The target was peptidoglycan L-alanyl-D-glutamate endopeptidase CwlK.

Target sequence: MDKVTQDRIKLLHPKVRDEVSKIVNEANNLLTKHSQIRIVQGLRTIEEQNDLYAQGRTKQGKKVTNAKGGSSFHNYGLAVDFCLLIDDKEISWNMAKDYDEDGKADWTEVVEVFKKYGWEWGGNWSSIKDYPHFQKTFGYTWQKLLDKYNKSDFISGTKYVNI

Starting binder: QKEREELITQLYNVIKRLLGEDANDEKKKIALELAKKIVEAVEKGDEDALQKAMNELFKKFPDMDLGEVYRVVQAMKSQ

This is the structural model for those sequences.
Amino acid sequence: MDKVTQDRIKLLHPKVRDEVSKIVNEANNLLTKHSQIRIVQGLRTIEEQNDLYAQGRTKQGKKVTNAKGGSSFHNYGLAVDFCLLIDDKEISWNMAKDYDEDGKADWTEVVEVFKKYGWEWGGNWSSIKDYPHFQKTFGYTWQKLLDKYNKSDFISGTKYVNI
Amino acid sequence: QKEREELITQLYNVIKRLLGEDANDEKKKIALELAKKIVEAVEKGDEDALQKAMNELFKKFPDMDLGEVYRVVQAMKSQ
């Protein structure tokens, strides 16, 4: 597991850190030497999310998200986005490529491991698909998580909501 | 042309923000150059050029949140 991925896992919600580490290690064992998971985004704070939301609204440019701060599971450390890291030198979002030459696209192998651990895949969404995205909701809606956040219902000493 | 320059400015501002407030002029120049390459690749539908430009970003800034850059690029492609 690369250092950047390790550091990003440490910032996830405490309830999922060990599981995501297991998922990444298991998927990397399937992907062999040439490719591995790179977590490109884990926790995105509500403040960071609001900054993204402002693009194409109160800030110049095109809209990049319809999610306000608090409406993304990334805001609670309960979502990850990934890409493939190839030979420690290159990144890829190529969903069809079989970098490890095992007859199966590497992206598909990663998706299968996340789904095995009960993570929701953004590629299965019925409207806007998000193929790099996985989340584990624990049965909460983002509205419920935001309510907990606004009431300061946190794990003691942190800003992670109690779930 | 004018739309192209707006897309380049948007992507540049995203990359510049990800570099941080202490980014020097050399880093900003690289960010602008790569923003131009990425927008050109998107306009041409040239996925090989796009992947190459994203990897130049990765090599120059290996700790950058490339997921955010990827999301902006996908928004541009849907137009």

Everything said here about structures and binding comes from computational prediction, not from measurement.

The first mutant was E3D/R17L, in the binder's first helix, where E3 formed a salt bridge with target K62 and R17 another with target D51. The prediction placed it level with the starting design, which was kept. Both bridges disappeared, but L17 packed against target L52 and V64. Elsewhere, binder E68 reached target R44 and binder R71 hydrogen-bonded to target H74, so new contacts may have offset the losses.

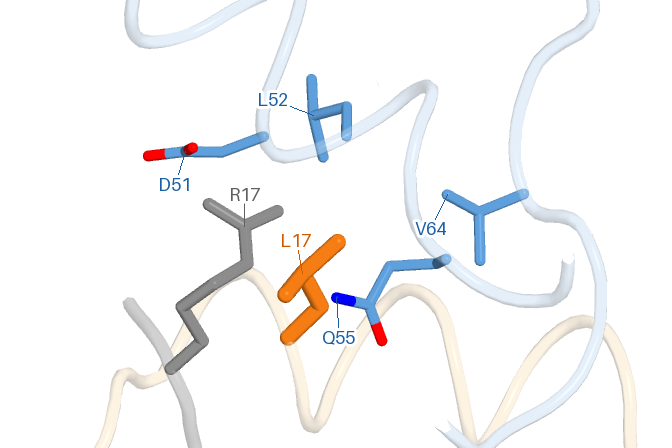
R17L near target D51, L52 and V64, with the old side chain gray, the new one orange and target residues blue. In every panel, a dashed line is a polar contact in that particular model; the discussion ignores those that don't recur across predictions.

Q51F/N55G altered the third helix. Binder Q51 grazed target I91, S92 and Y99, while N55 lay against target E90 and hydrogen-bonded to the backbone of I91. The pair was predicted to impair binding and was dropped. No reliable binding pose emerged. Glycine cannot make that side-chain hydrogen bond and tends to destabilize helices, though the bulky phenylalanine could also have contributed.

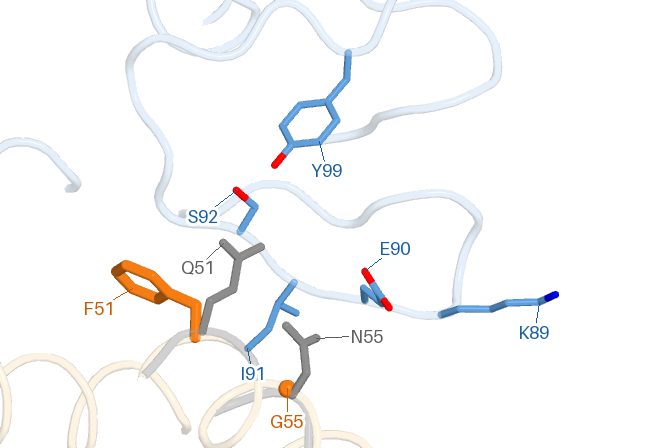
Q51F/N55G laid onto the earlier design's pose, beside target E90, I91, S92 and Y99.

E3D/R71H again shortened the partner of target K62. It also replaced an arginine in the fourth helix that bridged to target D81 but sat near the like-charged target R44. The modelled hold was about as before. D3 had no lasting contact, and H71 hydrogen-bonded to target D130. Relief of repulsion may have balanced the lost bridges.

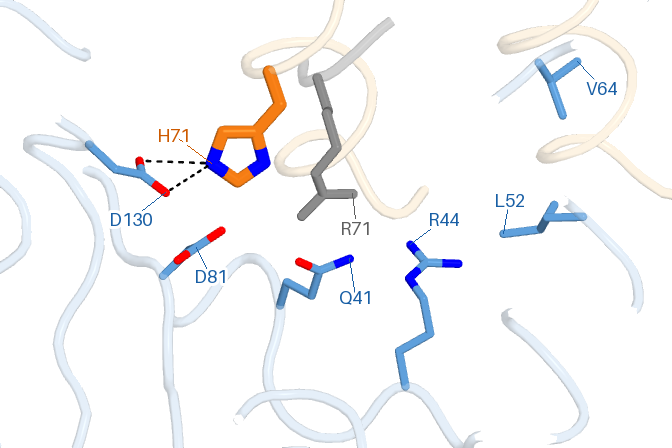
R71H with target R44, D81 and D130.

In Y70R/Q79N, the binder's tyrosine had rested on target W93 and P132, and its terminal glutamine had packed against and hydrogen-bonded to target K62. The mutant came out computationally even with the starting design. R70 still lay on W93, while N79 had no stable partner, suggesting that the P132 and terminal contacts were dispensable.

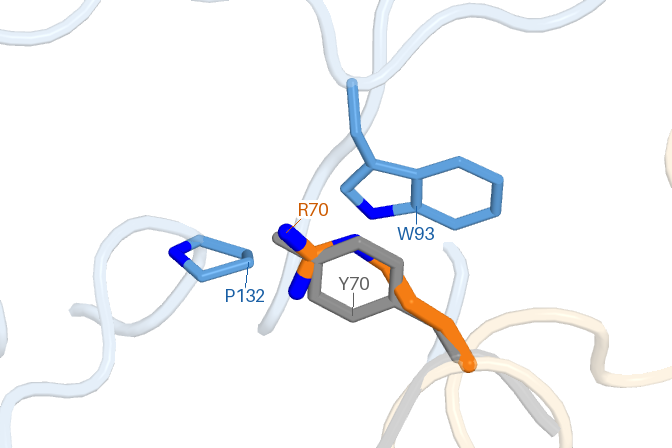
Y70R beside target W93 and P132.

N55A/M64L removed the amide that bonded to the target's I91 backbone and changed a loop methionine that brushed target R8. It was expected to weaken binding, and no pose could be trusted. Alanine suits a helix, so the missing hydrogen bond was a plausible common cause for both N55 mutants, although each carried a second mutation.

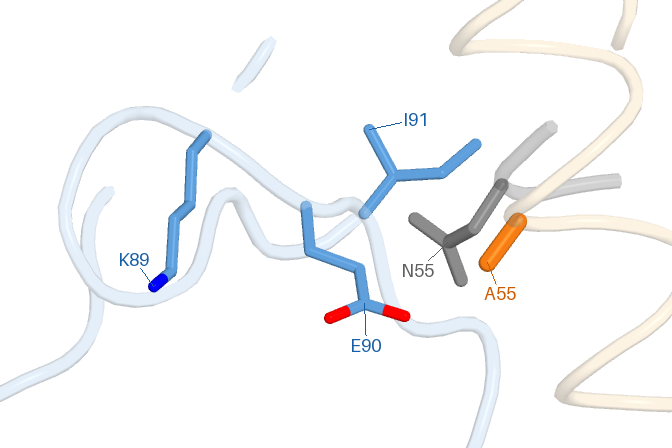
N55A with target K89, E90 and I91.

D65A/G67R/V72A spanned the same loop and the fourth helix. Binder D65 touched target Q41, G67 just reached target V40, and V72 packed on target V64. The predicted grip was looser, and the binder's placement became uncertain. Arginine may not have fitted in the glycine's space, but both alanines also removed contacting atoms.

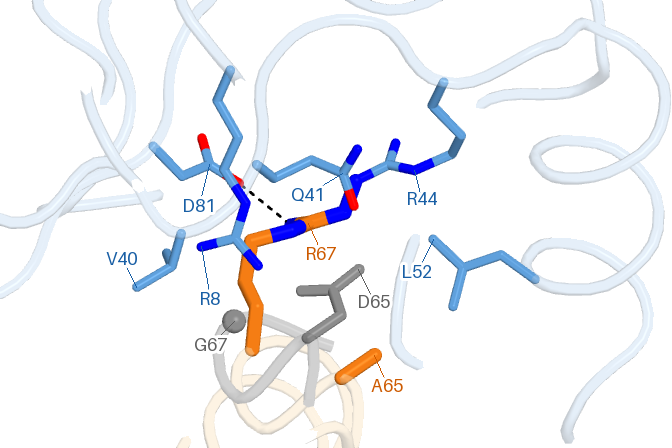
G67R and D65A near target R8, V40 and Q41.

Q10R/F58L changed residues at two separate patches. Binder Q10 lay on target G61 and hydrogen-bonded to the K62 backbone, while F58 nestled against target L85, K89, E90 and I91. The calculation put this mutant below the starting design, with no dependable pose. Leucine may have underfilled the ring's site, or arginine may have disrupted the backbone bond.

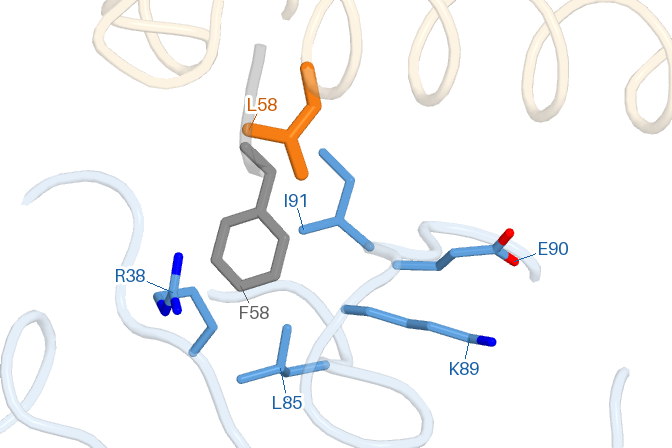
F58L among target L85, K89, E90 and I91.

In L7R/E68I, binder L7 had packed against target K62 and E68 against target L52. The mutations made little difference to predicted binding. R7 made no persistent contact, whereas I68 stayed on L52, suggesting that this contact did not need the glutamate's charge.

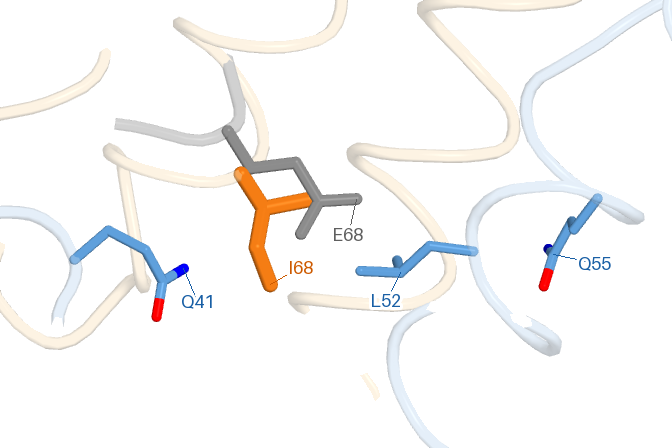
E68I with target Q41, L52 and Q55.

E3Q/D63E neutralized the acid paired with target K62 and lengthened a loop aspartate that skimmed target V4 and R8. The computed hold was essentially unchanged. Q3 lost the bridge, and E63 made a backbone hydrogen bond with R8, which would not require a particular side chain.

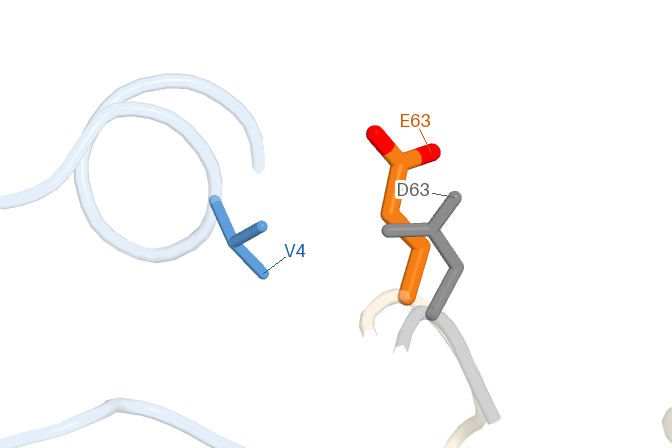
D63E beside target V4.

E3P/E68V replaced the binder glutamates touching target K62 and L52, respectively. Modelling rated it on a par with the starting design, which remained the best design so far. P3 had no regular partner, V68 only grazed target R44, and binder F58 gained contact with target R38. Aspartate, glutamine and proline had all been tolerated at position 3, so its salt bridge seemed to contribute little.

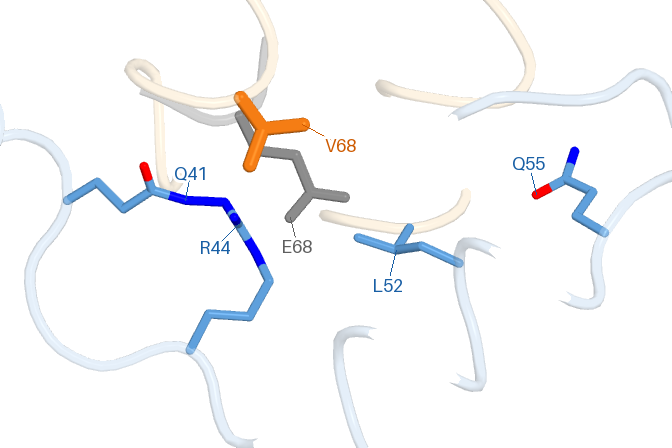
E68V with target R44 and L52.

R71L/Q79N removed the binder arginine lying between target D81 and R44 and shortened the glutamine bonded to target K62. It was predicted to improve binding and became the best design so far. L71 packed on target V64, N79 only brushed K62, and binder E6 gained contact with target Q60. Histidine had also removed the arginine's charge without a net gain, so leucine's nonpolar packing was an attractive explanation, though it was never tested alone.

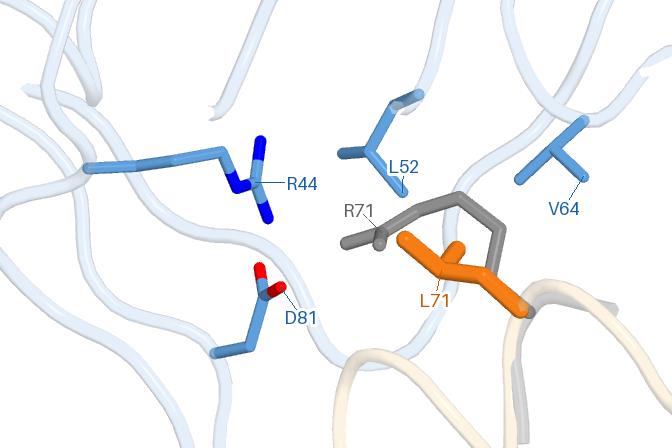
R71L among target R44, L52, V64 and D81.

On that background came D65R/Y70H. Binder D65 now only skimmed target R8, V40 and Q41, while Y70 still covered target W93 and P132. The predicted hold became much tighter, and both mutations were carried forward. R65 formed a salt bridge with target E48 and H70 stayed on W93, although binder L66 lost contact with target I91. Replacing an acid near R8 with a long basic side chain that reached E48 made electrostatic sense, but the histidine may have shared in the gain.

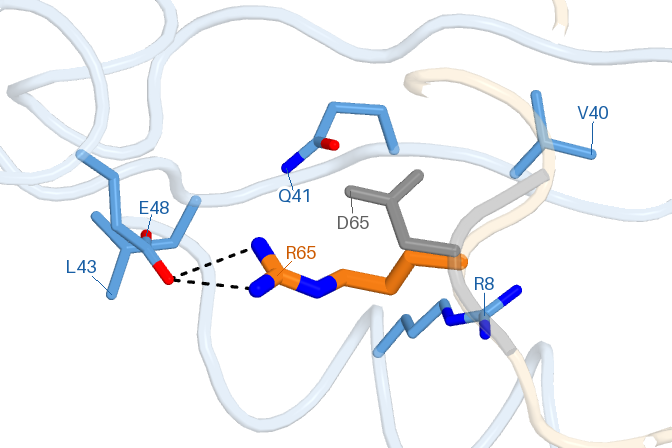
D65R with target R8, V40, Q41 and E48.

E6I/R17K returned to the first helix, where binder E6 lay against target Q60 and R17 by now made only glancing contact with target E48 and L52. The prediction placed it above the best design so far, which it replaced. I6 kept the Q60 contact, and K17 restored the salt bridge with target D51. Either the bridge or the more hydrophobic packing could have helped.

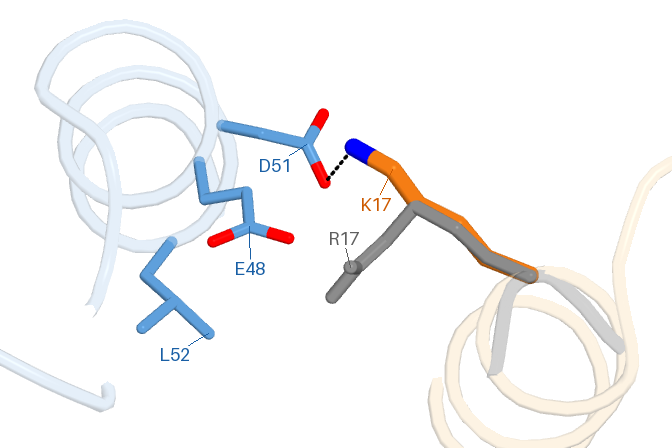
R17K near target E48, D51 and L52.

In L7Y/V14T, binder L7 had lightly touched target G61 and K62, and V14 had grazed target Q55. The pair left computed binding about the same and was not kept. Y7 packed more fully against G61 and K62, while T14 remained marginal. With arginine also tolerated there, position 7 appeared to be permissive.

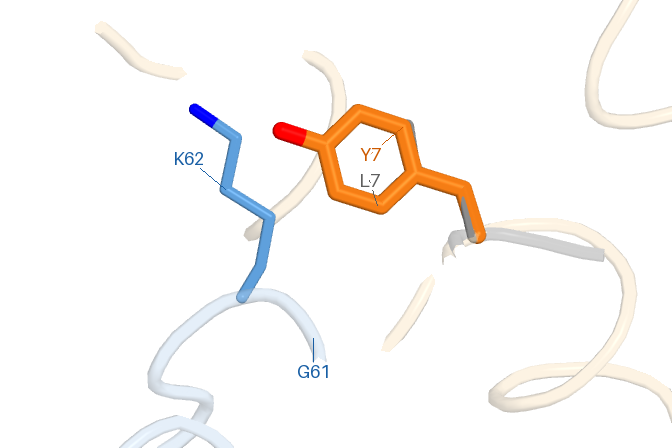
L7Y beside target G61 and K62.

L66R/G67L changed the start of the fourth helix. Both binder residues lightly contacted target V40 and W93, and L66 also grazed target I91. The modelled grip was far looser, with no credible pose, and the mutant was discarded. Both mutants that enlarged G67 had fared worse, suggesting a lack of room, though here a charge placed against nonpolar residues could also have been responsible.

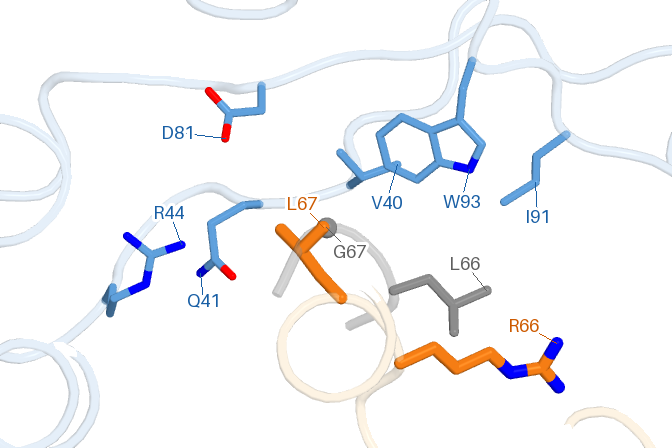
G67L and L66R with target V40, I91 and W93.

N13E/V42I/E68P combined two binder positions without stable target contacts, in the first and second helices, with the glutamate resting on target L52. The calculation put it ahead of the best design so far, and it was adopted. E13 and I42 still had no lasting partners, and P68 only grazed target Q41 and L52. However, binder R65 gained a hydrogen bond to Q41, and L66 settled onto target V40 and W93. Proline may have stiffened the start of the helix, but the contacts did not reveal which mutation mattered.

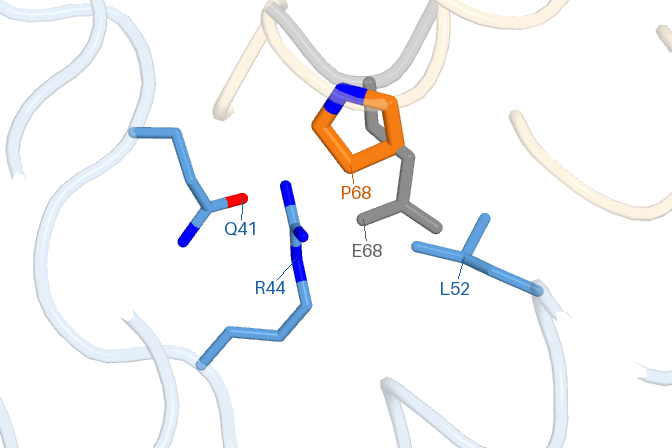
E68P with target Q41, R44 and L52.

That mutant was the best overall, predicted to bind far better than the starting design and with a confidently modelled interface. It carried E6I/N13E/R17K/V42I/D65R/E68P/Y70H/R71L/Q79N.

Final binder: QKEREILITQLYEVIKKLLGEDANDEKKKIALELAKKIVEAIEKGDEDALQKAMNELFKKFPDMRLGPVHLVVQAMKSN

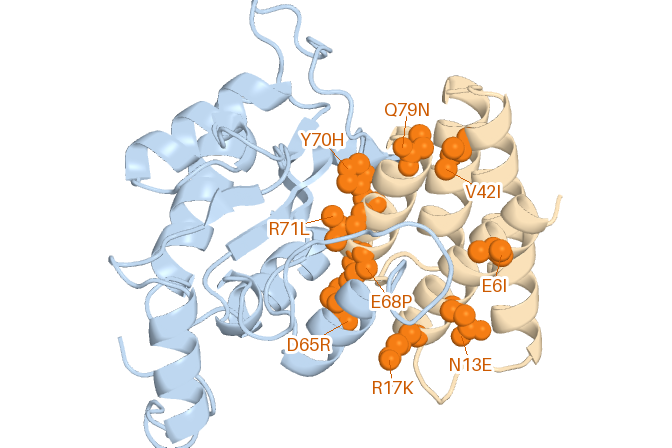
The final complex, with the target pale blue, the binder pale orange and side chains that differ from the start shown as orange spheres.

The predictions favored a binder that combined nonpolar packing with hydrogen bonds to the target's backbone. Binder F58 supplied a ring against target R38, L85 and K89 to I91, while the amides of binder N55 and Q10 bonded to the backbone at target I91 and K62. Binder M54, L66 and H70 covered target W93, and V72 and A75 offered small nonpolar side chains to target V64. Glycine at binder position 67 allowed a close approach and a backbone-to-backbone hydrogen bond with target V40.

The predictions also favored arginine at binder position 65 for target E48, lysine at 17 for target D51, and leucine at 71 instead of a positive charge near target R44. Binder positions 3, 7 and 68 accepted varied side chains. The changes to avoid, on these predictions, were removing the N55 amide, enlarging G67, charging position 66, and replacing F58 or Q10. Because every mutation was tested alongside others, each of these preferences remained an inference.